Researcher: The binder covers a largely helical surface of putative minor capsid protein 2, where charged side chains mix with hydrophobic patches. It is an antibody Fv, with VH and VL each numbered sequentially.

Target: MIRIKAKMQWNTDPKVKVTKALEKAQVVLDEQVLKDSNYFIPKDTGQLEDSSIIASRIGEGELIWDTKYARKVYYGVDINFHTDMNPNAQALWFEAAKSRFLSDWVRAAGQEVKDNI

Starting binder: VH: QITLKESGPTLVKPTQTLTLTCTFSGFSLNTWDVSVSWIRQPPGKALEWLASINSIGIEFNNPSLKSRLTVTKDTSKNQVVLTMTNMDPVDTATYYCARAKRLGRVFNISDIWGQGTLVTVSS VL: DIQMTQSPSSLSTSVGDRVTITCRASQDIRIDLAWYQQKPGKAPKLLIYAASTLQSGVASRFSGSGSGTDFTFTISSLQPEDVATYFCQQSLRYPYTFGQGTKLEIK

In silico complex, binder last:
Amino acid sequence: MIRIKAKMQWNTDPKVKVTKALEKAQVVLDEQVLKDSNYFIPKDTGQLEDSSIIASRIGEGELIWDTKYARKVYYGVDINFHTDMNPNAQALWFEAAKSRFLSDWVRAAGQEVKDNI
Amino acid sequence: QITLKESGPTLVKPTQTLTLTCTFSGFSLNTWDVSVSWIRQPPGKALEWLASINSIGIEFNNPSLKSRLTVTKDTSKNQVVLTMTNMDPVDTATYYCARAKRLGRVFNISDIWGQGTLVTVSS
Amino acid sequence: DIQMTQSPSSLSTSVGDRVTITCRASQDIRIDLAWYQQKPGKAPKLLIYAASTLQSGVASRFSGSGSGTDFTFTISSLQPEDVATYFCQQSLRYPYTFGQGTKLEIK
């Protein structure tokens, strides 16, 4: 089981209408981070990716890959992954996604807050 | 065996509120990656995505119409309801509901559509 | 919002010809693009998702390609039943916008 927290945090307590906008933005962020992380996920049968759809807590900032082998594959930087199902497959798929898409994630979440206040 | 069907009035006067019901069968809103979407098409024009609602009750609305749109669900009846306020003749369109789901690595794909219902807004 | 621009807006060609329709996104949408076919008086039908993946039950003469901002839809050999309007739609970020459509006719 791999559990990643993608929760937005603020320096001060937001007002009520800002809080509702933040809750919706958290859903957008979680969905986007999950999509982008799974872009790099090793894929054979798709079980690892499918477990993330079921186990993740969208809206709560918790992305979870829930298979018995998830930790071995996530930290297996020396594993030669098959690329015939996913040419982008690699270990550390959340970190790979973060290094490439973090600015997009921040912009998407920020735009969502802006659109709902 | 998956079906969606739109129901509601076919004629609405300007300023009135439109209420459309999508009744679906053959699937359930039981995971966050499945939703019911509303899409409209003015006669002879492009499709316009309006709104969606997913299993956890999060509503997403087209920002251009957000003050006018509300989407709710009734899971016990397999229904999703679109409410659109202050109707205008330019809102005359065929209104569709559709199942949107994840397919492979992409989300929000409208894979099954209802037949659509034409709503005319005129005095 | 992400704008989707289709080209051409209409096309008239002959049975058996190869048809190409393009769709351009105003920003990077990766592969989150779907193609729909809509016949007069009918609901749209999903043909292709993830830019290039054929939906189950769709004829193999239909294909799609592209990523990022530039996408192409192809009918390898036009059949009479393919007369329709074709739409692209991005599915990366709401509002999930459609292209304006391409009306396909037979000469």

Modeller: All the structures and outcomes here are a structural model's predictions, plausible but unverified by measurement. Each mutant is built on and compared with the reference, the best design so far.

Researcher: VH Asp33 rests against target Ile53, and VH Phe107 against target Lys35 and Ile53. What do VH D33R and F107P together do to binding?

Modeller: They greatly weaken predicted binding. No reliable pose emerges, so I cannot apportion the loss between them.

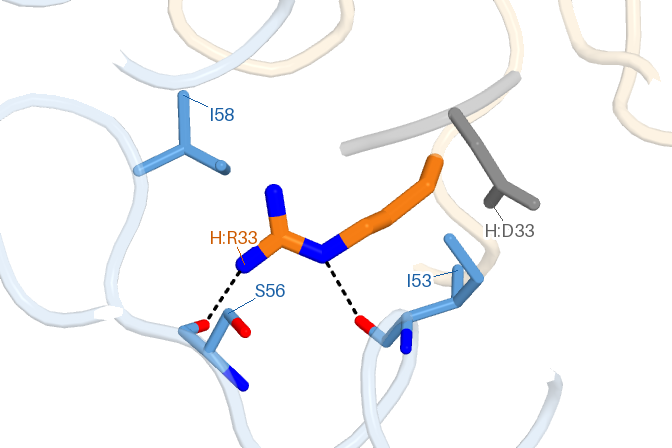
VH D33R near target Ile53, Ser56 and Ile58, with the old side chain gray, the new one orange and target residues blue. These views use one predicted model apiece and draw its polar contacts as dashes; a bond that most other predictions lack is treated as absent in the text.

Researcher: Following VH D33F alone, at that same Ile53 contact, how does the binder compare with the reference?

Modeller: It is predicted to bind far worse, and its placement is uncertain. A bulky side chain may not fit here, or the aspartate may help shape its loop.

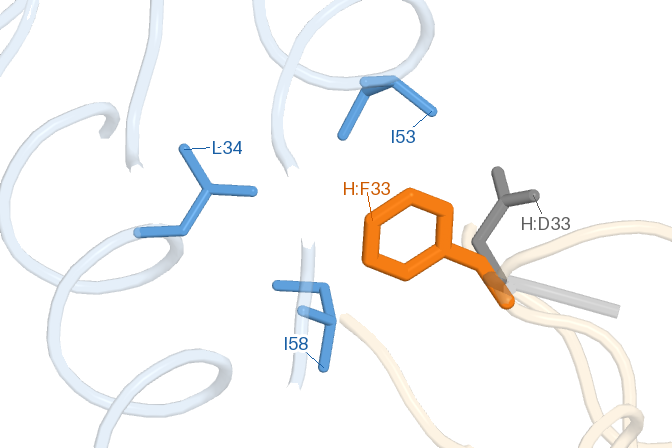
VH D33F with target Leu34, Ile53 and Ile58.

Researcher: VL Arg30 forms a salt bridge with target Asp36 and lies against target Phe101. How is recognition affected by VL R30Y plus VH F107D, which replaces the ring on target Lys35 and Ile53?

Modeller: Predicted recognition suffers badly. There is no dependable pose to inspect, but losing the ion pair or putting a charge beside a hydrophobic patch could be costly.

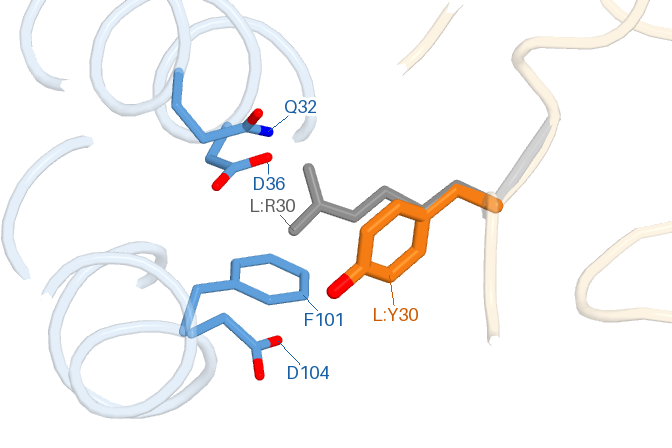
VL R30Y laid onto the reference pose, with target Gln32, Asp36, Phe101 and Asp104.

Researcher: True or false: VH D33M with F107D, changing residues that both touch target Ile53, would cost some binding.

Modeller: True, the predicted loss is large. The model cannot place this mutant with confidence, so contacts offer no explanation.

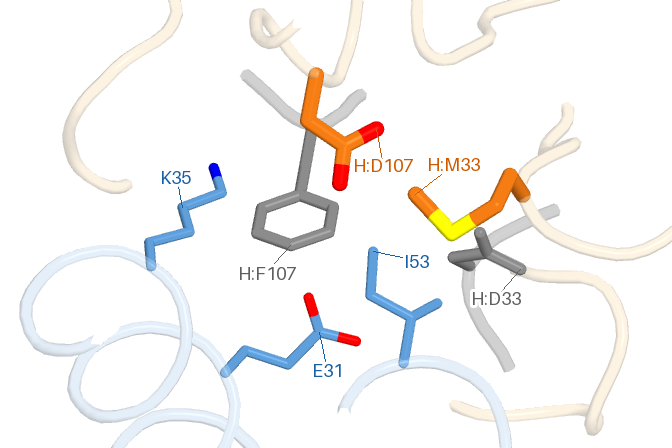
VH F107D and D33M with target Glu31, Lys35 and Ile53.

Researcher: VH Ile56 only grazes target Ile58, while VL Arg30 meets target Asp36 and Phe101. In the model, does VH I56D with VL R30W tighten or loosen the complex?

Modeller: It loosens the modelled complex, leaving no trustworthy pose. Both substitutions make the binder less positive, which may suit this acid-rich surface poorly. The starting design remains the reference.

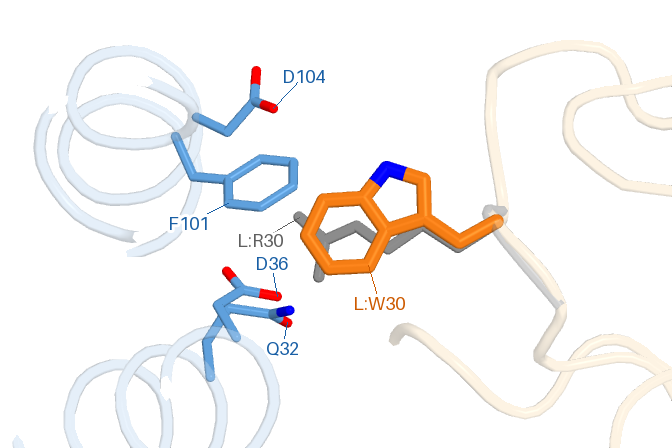
VL R30W laid onto the reference pose, with target Gln32, Asp36, Phe101 and Asp104.

Researcher: What does VH I56K, at that glancing contact with target Ile58, do to binding?

Modeller: It strengthens predicted binding and becomes the reference. VH Lys56 hydrogen-bonds to the backbone of target Ile58. VH Ile58 now reaches target Glu23, and VH Phe107 reaches target Glu31 and Leu34, though VH Trp32 leaves Glu31. Lysine probably helps by offering a long-reaching hydrogen-bond donor, which isoleucine and aspartate side chains lack.

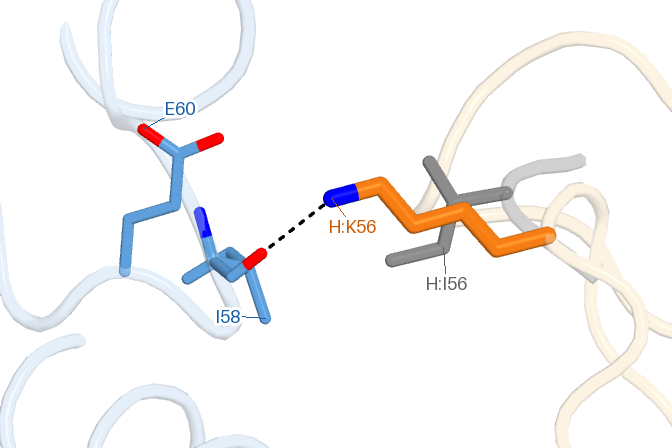
VH I56K with target Ile58 and Glu60.

Researcher: The backbone of VH Glu59 hydrogen-bonds to target Lys24, and VH Phe107 covers target Glu31, Leu34, Lys35 and Ile53. Following VH E59D and F107P, how does binding compare?

Modeller: It is predicted to be comparable, so the reference stays. VH Asp59 keeps the backbone bond and adds a salt bridge to Lys24. VH Pro107 touches only Lys35, which loses its hydrogen bonds to the backbones of VL Ser91 and Leu92. The gains and losses may cancel.

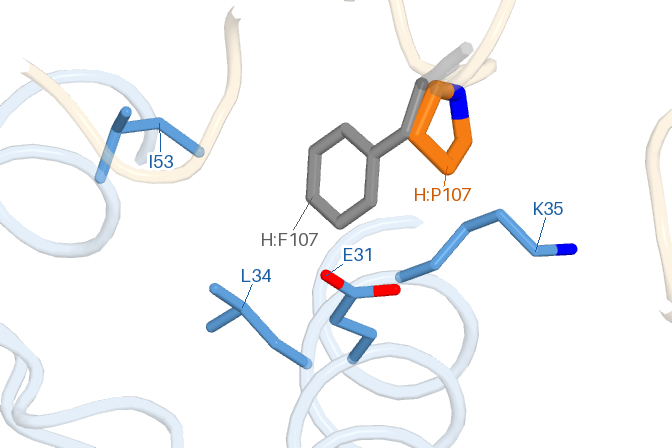
VH F107P with target Glu31, Leu34, Lys35 and Ile53.

Researcher: VL Arg30 now pairs with target Asp36 and Asp104 beside Phe101, and VL Tyr94 hydrogen-bonds to target Glu112. Help me understand how VL R30Y with Y94F affects recognition.

Modeller: Recognition suffers in the prediction. VL Tyr30 hydrogen-bonds to Asp36 and touches target Tyr39, but the salt bridges are gone. VL Phe94, lacking the hydroxyl, hardly reaches Glu112. Either loss could be responsible.

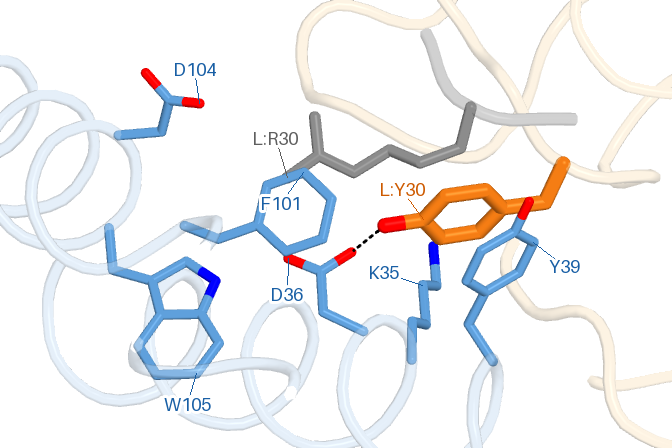
VL R30Y with target Lys35, Asp36, Tyr39, Phe101, Asp104 and Trp105.

Researcher: True or false: VL R30H alone, replacing the arginine at those aspartates, would cost some binding.

Modeller: True, predicted binding drops. VL His30 hydrogen-bonds to target Asp36 and contacts target Tyr39 and Phe101, but forms no salt bridge. VH Lys56 also loses its hydrogen bond. A shorter, mostly neutral ring seems a poor replacement for arginine's charge and reach.

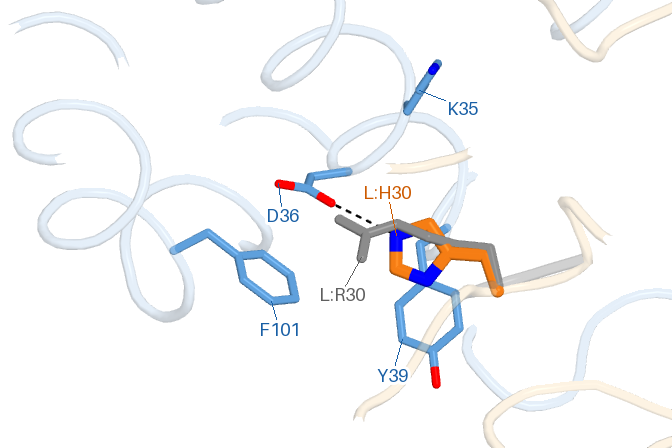
VL R30H, with the old binder laid onto the new pose, near target Lys35, Asp36, Tyr39 and Phe101.

Researcher: VH Arg102 salt-bridges to target Asp50 and leans on target Ile53, while VH Phe107 spans target Glu31, Leu34, Lys35 and Ile53. Do VH R102G and F107N tighten or loosen the complex?

Modeller: They tighten the modelled complex, and both carry forward. VH Gly102 has no stable target contact, VH Asn107 only brushes Glu31 and Lys35, and VH Trp32 lets go of Leu34 and Ile53. In exchange, VH Leu103 settles on Ile53, VH Arg105 bonds to the Lys35 backbone, and VL Leu92 meets target Gln32. Smaller residues may let the loop rearrange, but the contacts do not clearly explain the gain.

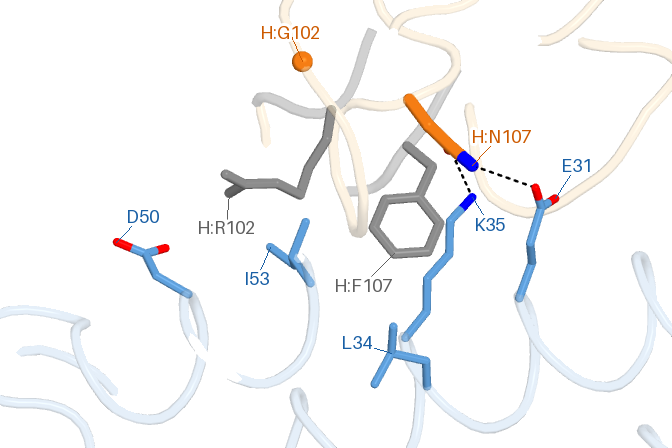
VH F107N and R102G with target Glu31, Leu34, Lys35, Asp50 and Ile53.

Researcher: VH Arg105 now lies against target Lys35 and bonds to its backbone. What does VH R105E do to binding?

Modeller: It sharply weakens predicted binding. The pose shifts, with VH Glu105 against target Glu31 and Ile58. Glutamate cannot donate arginine's hydrogen bond, and repulsion from Glu31 probably adds to the cost.

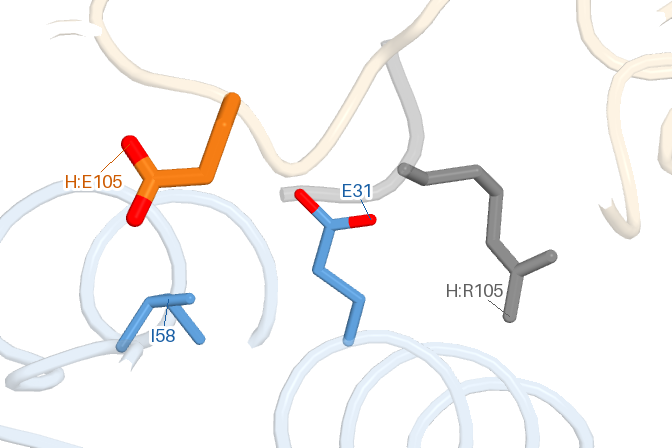
VH R105E, with the old binder laid onto the new pose, near target Glu31 and Ile58.

Researcher: VH Asn107 scarcely reaches target Glu31 and Lys35. Following VH N107I, how does the binder compare with the reference?

Modeller: It is predicted to bind worse. VH Ile107 sits against both residues, but hydrogen bonds disappear between VH Lys56 and target Ile58, and between VL Leu92 and target Lys35. Closer local packing may come at their expense in this setting.

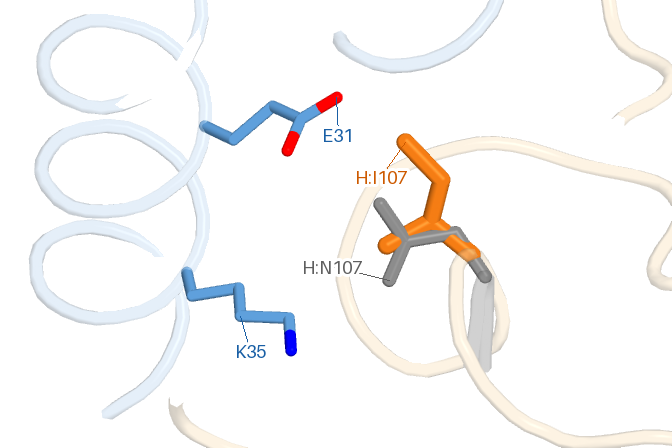
VH N107I with target Glu31 and Lys35.

Researcher: VL Arg30 engages target Asp36, Asp104, Tyr39 and Phe101, and the VL Ser91 backbone bonds to target Lys35. What effect do VL R30G and S91T have on recognition?

Modeller: Predicted recognition suffers severely, and the pose is unresolved. Removing the arginine is a plausible cause, given the histidine mutant, but the threonine may contribute.

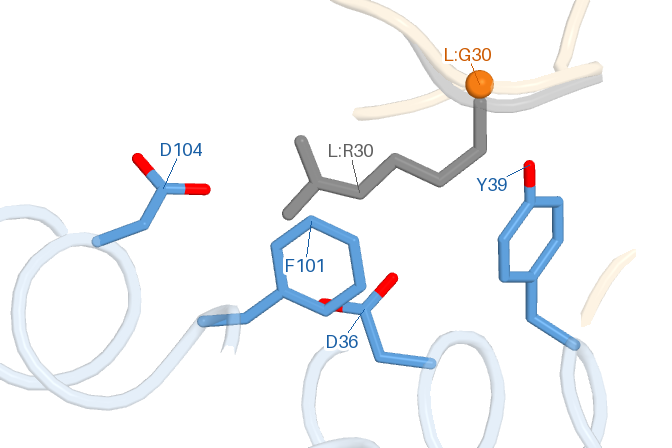
VL R30G laid onto the reference pose, with target Asp36, Tyr39, Phe101 and Asp104.

Researcher: VH Gly102 makes no lasting contact, and VH Asn107 skims target Glu31 and Lys35. True or false: VH G102Y with N107I would cost some binding.

Modeller: False; the mutant gains predicted binding and becomes the reference. In a shifted pose, VH Tyr102 lies across target Lys35, Glu49 and Ile53 and hydrogen-bonds to target Asn38 and Glu49. VH Ile107 contacts Glu31 and Lys35, and VH Trp32 regains target Leu34 and the Ile53 backbone. Since N107I alone is unfavorable, the tyrosine likely drives the gain by filling space that glycine leaves empty.

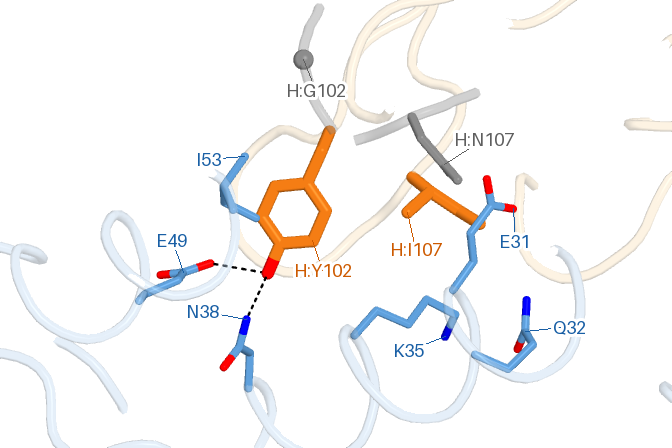
VH G102Y and N107I, with the old binder laid onto the new pose, near target Glu31, Gln32, Lys35, Asn38, Glu49 and Ile53.

Researcher: VH Tyr102 bonds to target Asn38 and Glu49, while VH Arg105 now touches target Asn38 and Tyr39 and bonds to target Asn86 and Glu49. Do VH Y102F and R105K tighten or loosen the complex?

Modeller: Neither; modelled binding is about the same, and the reference stays. VH Phe102 lacks the hydroxyl's bonds but covers target Glu31, Leu34, Lys35 and Ile53, while VH Ile107 loses its packing. VH Lys105 salt-bridges to Glu49 and bonds to the Asn38 backbone, though it approaches the like charge of target Lys43. These changes may offset each other.

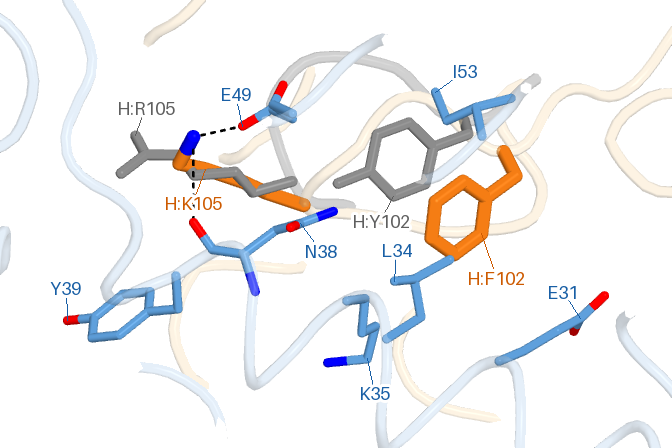
VH R105K and Y102F with target Glu31, Leu34, Lys35, Asn38, Tyr39, Glu49 and Ile53.

Researcher: Which design ranks best overall?

Modeller: The one carrying VH I56K, R102Y and F107I relative to the start, which it far exceeds in predicted binding. Its interface is modelled with confidence.

Its sequence: VH: QITLKESGPTLVKPTQTLTLTCTFSGFSLNTWDVSVSWIRQPPGKALEWLASINSKGIEFNNPSLKSRLTVTKDTSKNQVVLTMTNMDPVDTATYYCARAKYLGRVINISDIWGQGTLVTVSS VL: DIQMTQSPSSLSTSVGDRVTITCRASQDIRIDLAWYQQKPGKAPKLLIYAASTLQSGVASRFSGSGSGTDFTFTISSLQPEDVATYFCQQSLRYPYTFGQGTKLEIK

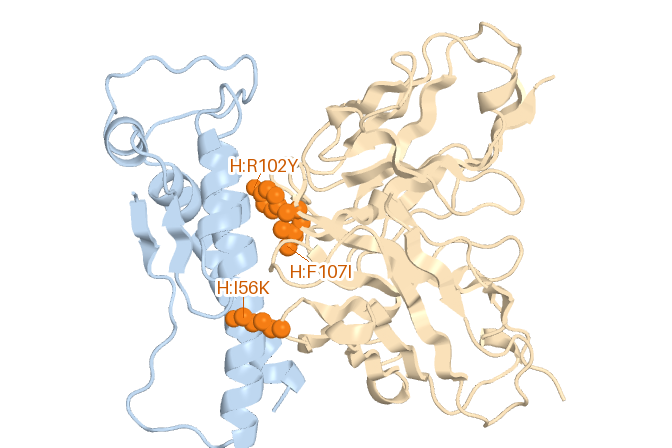
The whole final complex, with the target pale blue, the binder pale orange and side chains that differ from the start as orange spheres.

Researcher: What does this target want from a binder?

Modeller: The predictions favor aromatic cover around target Leu34, Lys35 and Ile53, supplied by VH Trp32 and Tyr102, with phenylalanine at VH 102 comparable when paired with VH Lys105. VH 107 depends on its neighbors and need not be aromatic.

Around that center, they favor long, positive side chains: VL Arg30 for target Asp36 and Asp104, VH Lys56 for the backbone of target Ile58, and a basic residue at VH 105 near target Asn38 and Glu49. The best design also keeps VH Phe60 on target Lys24 and Val28, and VL Tyr94 bonded to target Glu112.

They disfavor replacing VL Arg30, enlarging VH Asp33 and making VH 105 acidic. Aspartate at VH 56 or 107 is also suspect, though it appears only alongside other substitutions.